# Fitting a minibinder to a bAvd-like domain-containing protein

The binder covers a helical surface of its target, a bAvd-like domain-containing protein, where a tryptophan and several aliphatic side chains lie among charged and polar residues.

Target sequence: MTMSPEGAPRQRGLVLLNKAEKLIIDLAPTIDKVPKHQRYRYAARLEDALWDLVARIIEAVASGQKSKIYRIEEQLRFIHSLLRHGAERKLVRPARVGEAAQQLREIGAMIGAWRKRLQ

The binder has 73 residues and meets this surface with two helices.

Starting sequence: VNIEQEDDSGDPPWKRRHKEIIRLVLRDGARLADEEIAEAAAEGDPARVAEARAYRRQAEALARRLFNRLRAS

Modelled complex:
């Protein structure tokens, strides 16, 4: 069995984890600038959702279970929903939402391909 | 480095949760690597052993980057 780009399960997991880390890094300035009265209602929820994405990915990689892959897909949709909400409330700049949405789509494409291979 | 031994007693709940996620990365990364090393060694495949060890180091490096970011926040 030969290695392909992102072919080994461990390599796929590491790529996904690095992409999730990049989201945390890229959104940190936005989260840090959220006004104090929105800190717990919005900023903390967005930050927790980004860190929960890391957890969902490692749980899926560790188990190999399809159900854990579905949980990653759910988490991606939740993060996207929070970003749209933040833009509507003018807590996240629209350009930043667009950049983060592209990052979420990249992760989602990898997750979808992984899930299809398990079918 | 003492990521797994870090004292959480003074942390707010969100920070404890993030530290537990970091510990998951370390523990599951090490477990996956050790399982692969054992299997690859049994099959006499040193390239797979080397790849598994590299994976372990990369998971550890990721966990350390996340931990350092968390401590700075």
């Amino acid at each position: 069995m030969t290695m392909s780009p992102e072919g080994a399960p461990r390599q796929r997991g590491l790529v996904l984890l690095n992409k999730a880390e990049k989201l945390i890094i890229d959104l940190a300035p936005t989260i840090d600038k959220v006004p104090k009265h929105q800190r717990y209602r919005y900023a903390a929820r967005l930050e927790d959702a980004l860190w929960d994405l890391v957890a969902r990915i490692i749980e899926a990689v560790a188990s190999g279970q399809k159900s854990k892959i579905y949980r990653i897909e759910e988490q991606l949709r939740f993060i996207h929903s929070l970003l749209r909400h933040g833009a509507e409330r003018k807590l996240v700049r629209p350009a930043r939402v667009g950049e983060a949405a592209q990052q979420l789509r990249e992760i989602g494409a990898m997750i979808g391909a992984w899930r299809k291979r398990l079918q | 480095v003492n990521i797994e031994q870090e004292d959480d007693s003074g942390d707010p709940p969100w920070k404890r949760r993030h530290k537990e996620i970091i510990r998951l990365v370390l523990r599951d990364g090490a477990r996956l690597a050790d399982e692969e090393i054992a299997e690859a060694a049994a099959e006499g495949d040193p390239a797979r052993v080397a790849e598994a060890r590299a994976y372990r180091r990369q998971a550890e490096a990721l966990a350390r980057r996340l931990f350092n970011r968390l401590r700075a926040s």

All structures and binding outcomes here are predictions from a modeled interface, not measurements. Each candidate is built from, and compared with, the reference: the best design so far, initially the starting sequence.

## 1. Positions 31 and 69

Problem: What does R31->P + R69->M do to the starting binder?

Solution: Predicted binding is reduced. In helix 2, M69 settles against target I24 and I25, whereas arginine only grazes A28. Position 31 has no lasting contact either way, but proline may strain helix 1, outweighing the new packing.

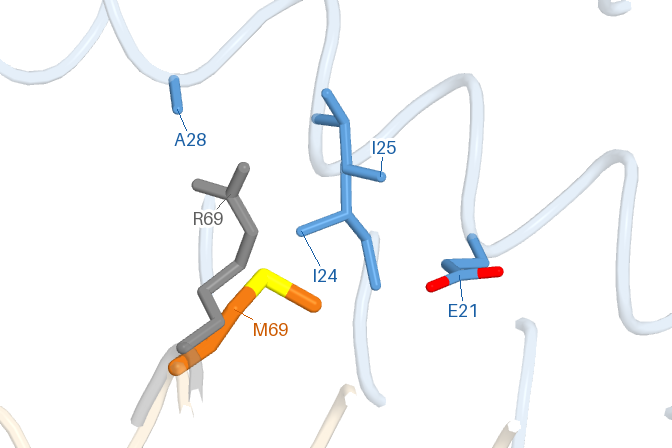
R69->M, with the old side chain gray, the new one orange, and target E21, I24, I25 and A28 blue. Each close-up shows one of several predicted models, with close polar atoms joined by dashes; the text follows the consensus of the predictions, so the two can differ.

## 2. Positions 18 and 51

Problem: How does the binder fare with H18->L + E51->W?

Solution: Predicted affinity decreases sharply. In the reference, H18 hydrogen-bonds to target D48 and rests on W51, while binder E51 just brushes target M3. The candidate cannot be placed reliably, so its contacts are unknown. Leucine cannot make that hydrogen bond, a plausible cost, though either edit could be responsible.

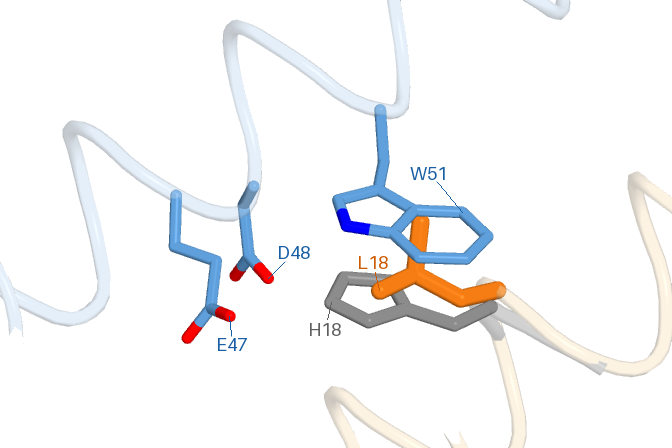
H18->L laid onto the reference pose, beside target E47, D48 and W51.

## 3. Positions 17 and 51

Problem: What follows from R17->N + E51->V?

Solution: The candidate scores below the reference. Position 17 only skims target D52 with either residue. V51 gains nonpolar contact with target L14 and V15, but the binder shifts and its I21 leaves target V54 and A55. That loss may outweigh the gain.

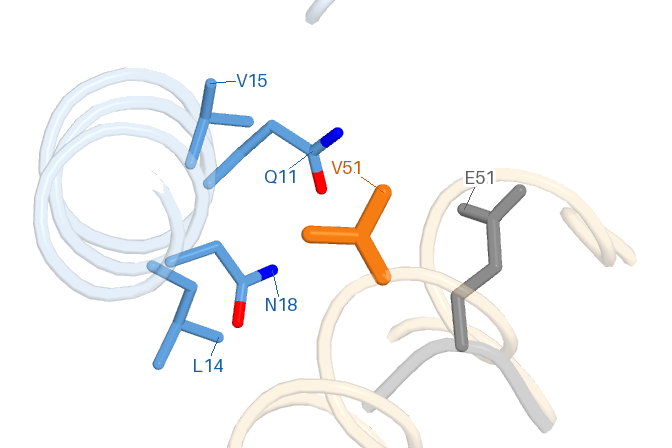
E51->V near target Q11, L14, V15 and N18, with the old binder laid onto the new pose.

## 4. Positions 55 and 62

Problem: What happens with Y55->Q + L62->D, both in helix 2?

Solution: Predicted affinity decreases. Position 55 trades packing against target L14 for a backbone hydrogen bond with N18. Where leucine lies against target E21, D62 brings a negative charge beside another. Repulsion and lost aromatic packing may both contribute.

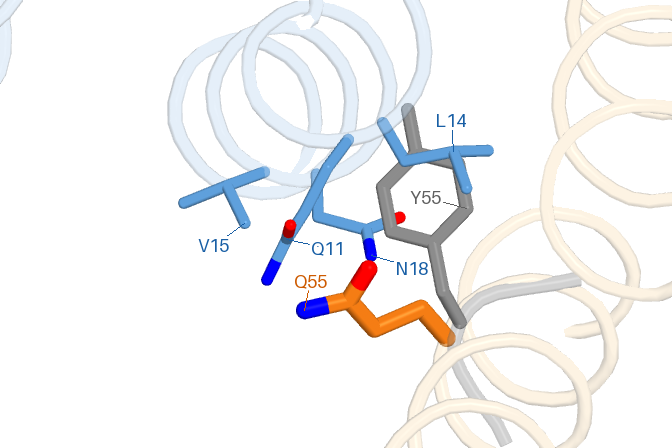
Y55->Q near target Q11, L14, V15 and N18, with the old binder laid onto the new pose.

## 5. Positions 14 and 35

Problem: How does W14->R + E35->K, in helix 1, compare?

Solution: Predicted binding is improved, and both edits enter the reference. W14 has no stable partner, whereas R14 lies against target A44 and D48 and forms salt bridges with E47 and D48. Position 35 stays out of contact. Charge pairing is the likelier cause, though the edits are not separated.

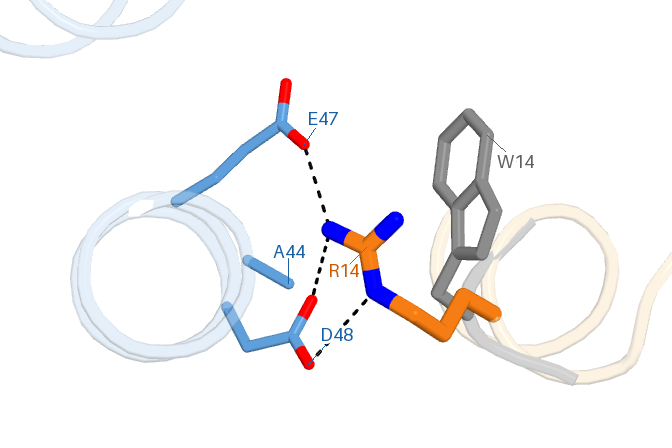
W14->R beside target A44, E47 and D48.

## 6. Position 21

Problem: What does I21->Y do on its own?

Solution: Predicted binding is greatly reduced. In helix 1, isoleucine nestles against target W51, V54 and A55. Tyrosine loses V54 and hydrogen-bonds to D52. The binder moves, breaking salt bridges from its R17 to target D52 and its E36 to target R10. The ring seems too bulky here.

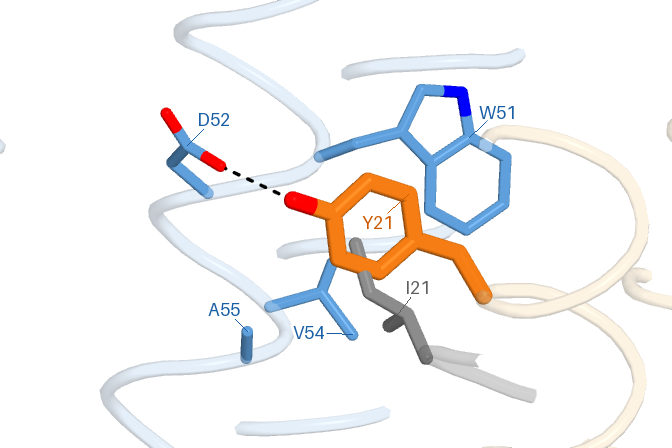
I21->Y among target W51, D52, V54 and A55.

## 7. Positions 51 and 65

Problem: Where does E51->W + R65->K rank?

Solution: It scores below the reference. The new tryptophan reaches target Q11 and the pose changes. Binder R65 hydrogen-bonds to target N18 and forms a salt bridge with E21, while K65 scarcely reaches E21 and I25. Lysine may be a poor substitute for arginine's longer, forked side chain.

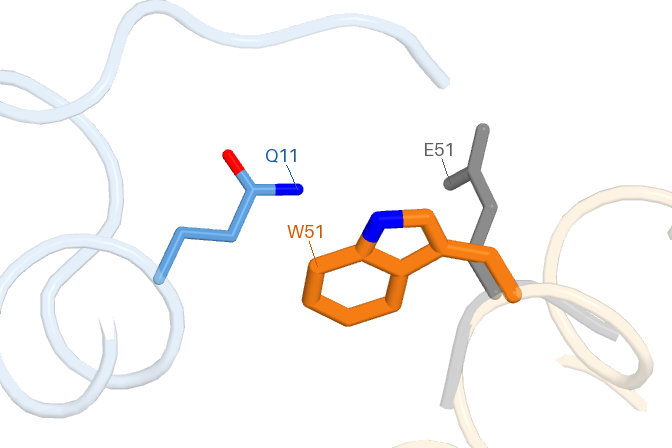
E51->W beside target Q11, with the old binder laid onto the new pose.

## 8. Position 28

Problem: What is the effect of D28->V in helix 1?

Solution: Predicted affinity increases, and V28 joins the reference. Both side chains touch target I58 and A62, but valine probably suits these nonpolar partners because it has no charge to pull out of water. Nearby, binder L32 exchanges target V61 for R10.

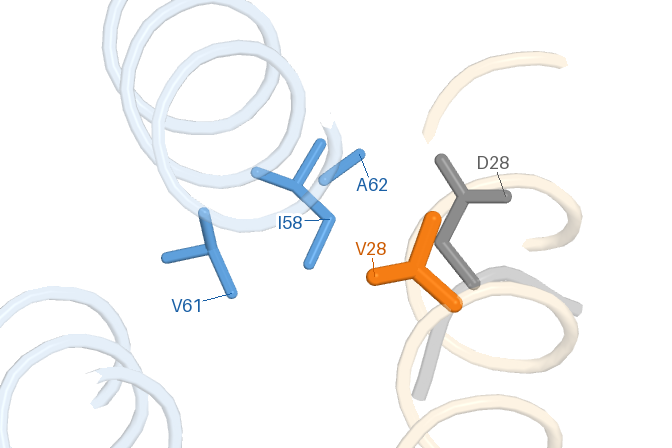
D28->V beside target I58, V61 and A62.

## 9. Positions 14 and 51

Problem: How does the design respond to R14->S + E51->R?

Solution: Predicted binding is about unchanged, so the reference stays. S14 replaces salt bridges to target E47 and D48 with a hydrogen bond to D48, and R51 finds no regular partner. A neutral hydrogen-bond donor may be enough at position 14.

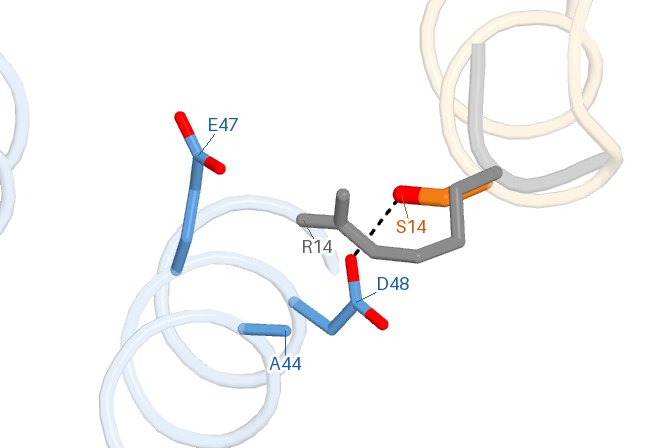
R14->S beside target A44, E47 and D48.

## 10. Positions 24 and 37

Problem: What comes of L24->E + I37->L?

Solution: The candidate scores roughly level with the reference and is not kept. E24 still leans on target I58, presumably through its methylene groups, and position 37 stays clear of the target. Binder R31 loses its hydrogen bond to the backbone of target A62.

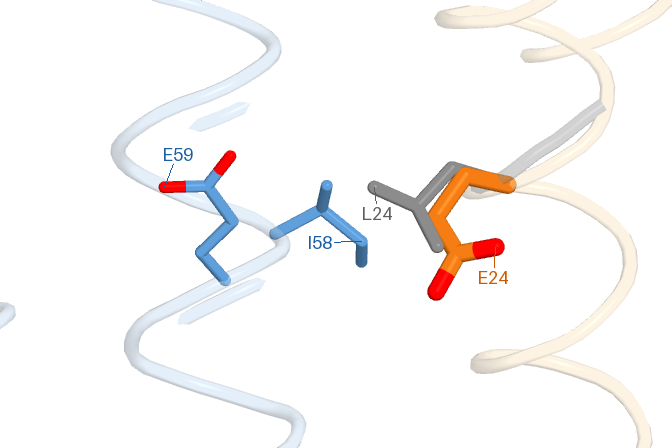
L24->E beside target I58 and E59.

## 11. Positions 14 and 21

Problem: What does R14->E + I21->D change?

Solution: Predicted binding is reduced. E14 faces the like charges of target E47 and D48, and D21 keeps only target W51 from isoleucine's partners. The binder slides, and its H18 loses the hydrogen bond to D48. Both repulsion and poorer nonpolar packing are plausible causes.

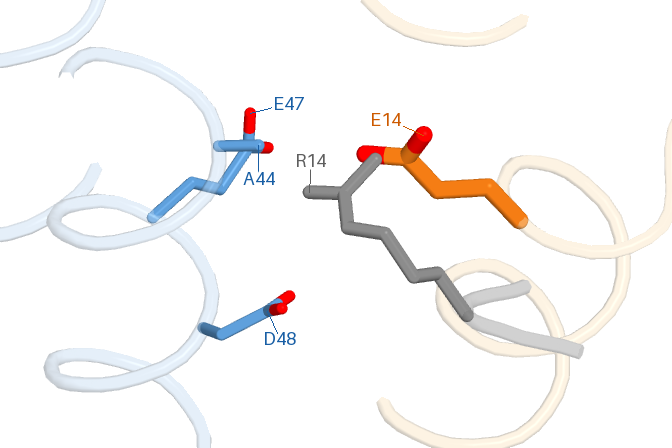
R14->E beside target A44, E47 and D48.

## 12. Position 31

Problem: How does R31->I compare?

Solution: Predicted affinity holds about steady, and the reference remains. Isoleucine gives up arginine's hydrogen bond to the backbone of target A62 and makes no lasting contact of its own. That bond appears to contribute little.

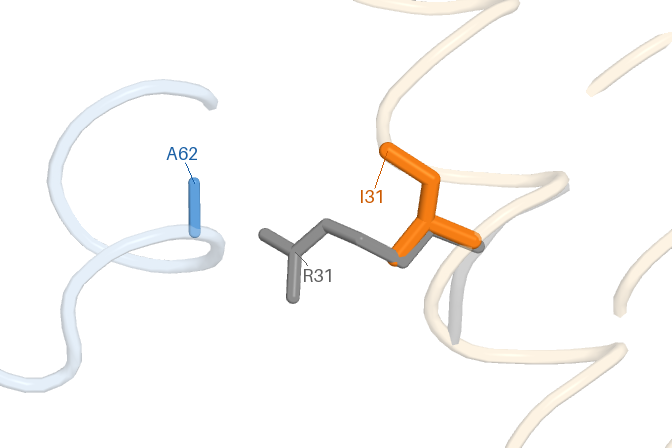
R31->I near target A62.

## 13. Positions 18 and 55

Problem: What results from H18->R + Y55->E?

Solution: Predicted binding is essentially unchanged, and neither edit is kept. R18 preserves histidine's packing against target E47 and W51 and forms salt bridges with E47 and D48. E55 leaves target R10, keeps L14, and adds V15 and hydrogen bonds to N18. As the pose moves, however, binder R14 loses target A44 and E47, and binder V28 loses I58. Gains and losses may cancel.

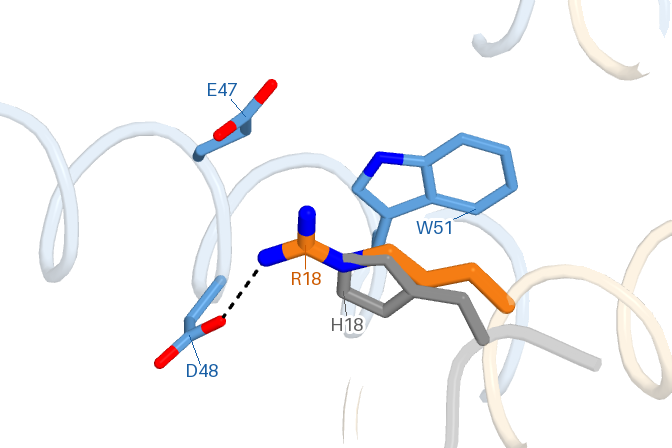
H18->R beside target E47, D48 and W51.

## 14. Positions 24 and 58

Problem: How does L24->W + Q58->F fare?

Solution: Predicted affinity decreases. W24 retains target I58 and adds E59, while F58 retains target L14 and adds M3. Binder L62 moves from target E21 to N18. With packing mostly gained, the contacts do not readily explain the decline.

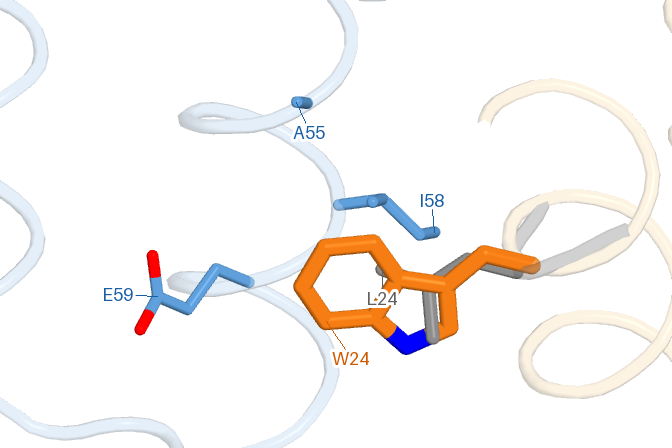
L24->W beside target A55, I58 and E59.

## 15. Positions 31 and 51

Problem: Where does R31->Y + E51->L land?

Solution: It scores about even with the reference, which stays. Y31 drops the hydrogen bond to target A62, and L51 meets target Q11 more fully than glutamate does. In the altered pose, binder L32 gains target G13, L14 and V61 while V28 leaves target I58 and A62, possibly an even trade.

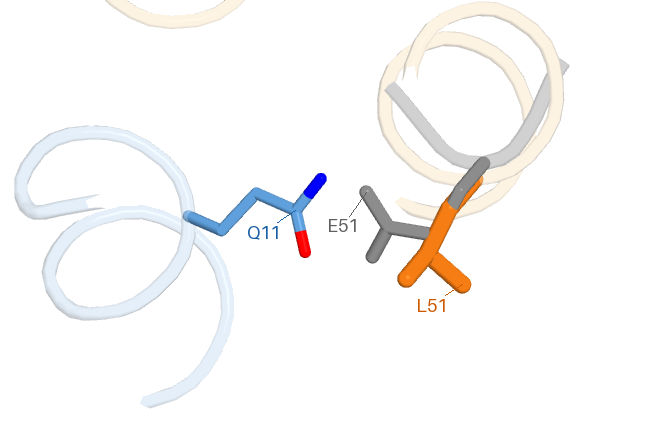
E51->L beside target Q11, with the old binder laid onto the new pose.

## 16. Positions 29 and 70

Problem: What happens with G29->L + L70->V?

Solution: Predicted binding is improved, and both edits are carried forward. Neither old residue touches the target consistently. Now L29 in helix 1 spans target L17 and I58, and V70 in helix 2 meets target W51. Binder V25 also reaches L17. Fuller nonpolar coverage probably helps, as may replacing a flexible glycine within a helix, but neither edit can be credited alone.

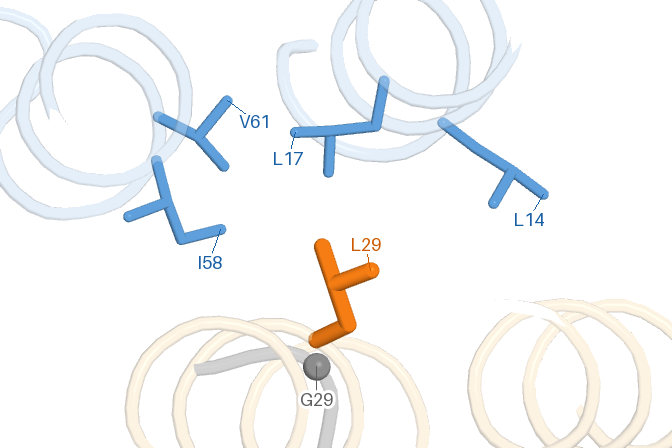
G29->L among target L14, L17, I58 and V61.

## The best design

Candidate 16 ranks highest, with predicted binding far above the start. It carries W14->R + D28->V + G29->L + E35->K + L70->V.

Final sequence: VNIEQEDDSGDPPRKRRHKEIIRLVLRVLARLADKEIAEAAAEGDPARVAEARAYRRQAEALARRLFNRVRAS

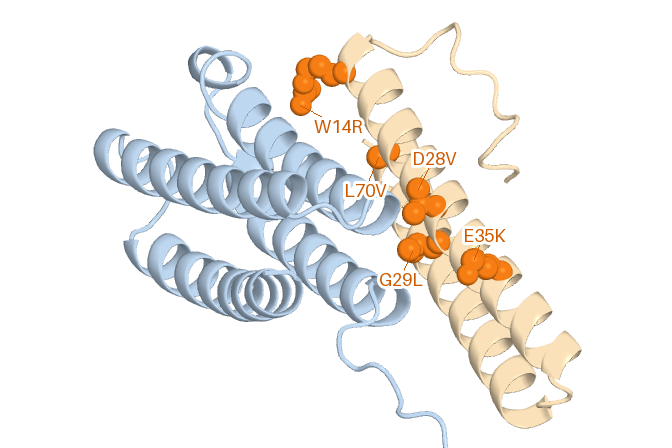
The final complex, with the target pale blue, the binder pale orange, and side chains that differ from the start as orange spheres.

## What does this target want from a binder?

The predictions favor an aliphatic face on helix 1. Binder I21 and I22 cover target W51, while L24, V25, V28 and L29 gather around target I58, reaching L17 and A62. From helix 2, L66 and V70 add to the packing around W51, L62 meets target L17 and E21, and Y55 and Q58 cover target L14.

Beside the target's acids, they favor positive charges or hydrogen-bond donors: binder positions 14 and 18 facing E47 and D48, R17 facing D52, and R65 facing E21. Binder position 31 accepts isoleucine or tyrosine, and no candidate edited at position 51 scores above its reference.

The clearest thing to avoid is tyrosine at position 21. Paired edits also caution, less directly, against acids at 14, 21 and 62, leucine at 18, proline at 31, and large rings at 24, 51 and 58. Added contacts do not always raise predicted affinity, especially when the binder shifts and gives up others.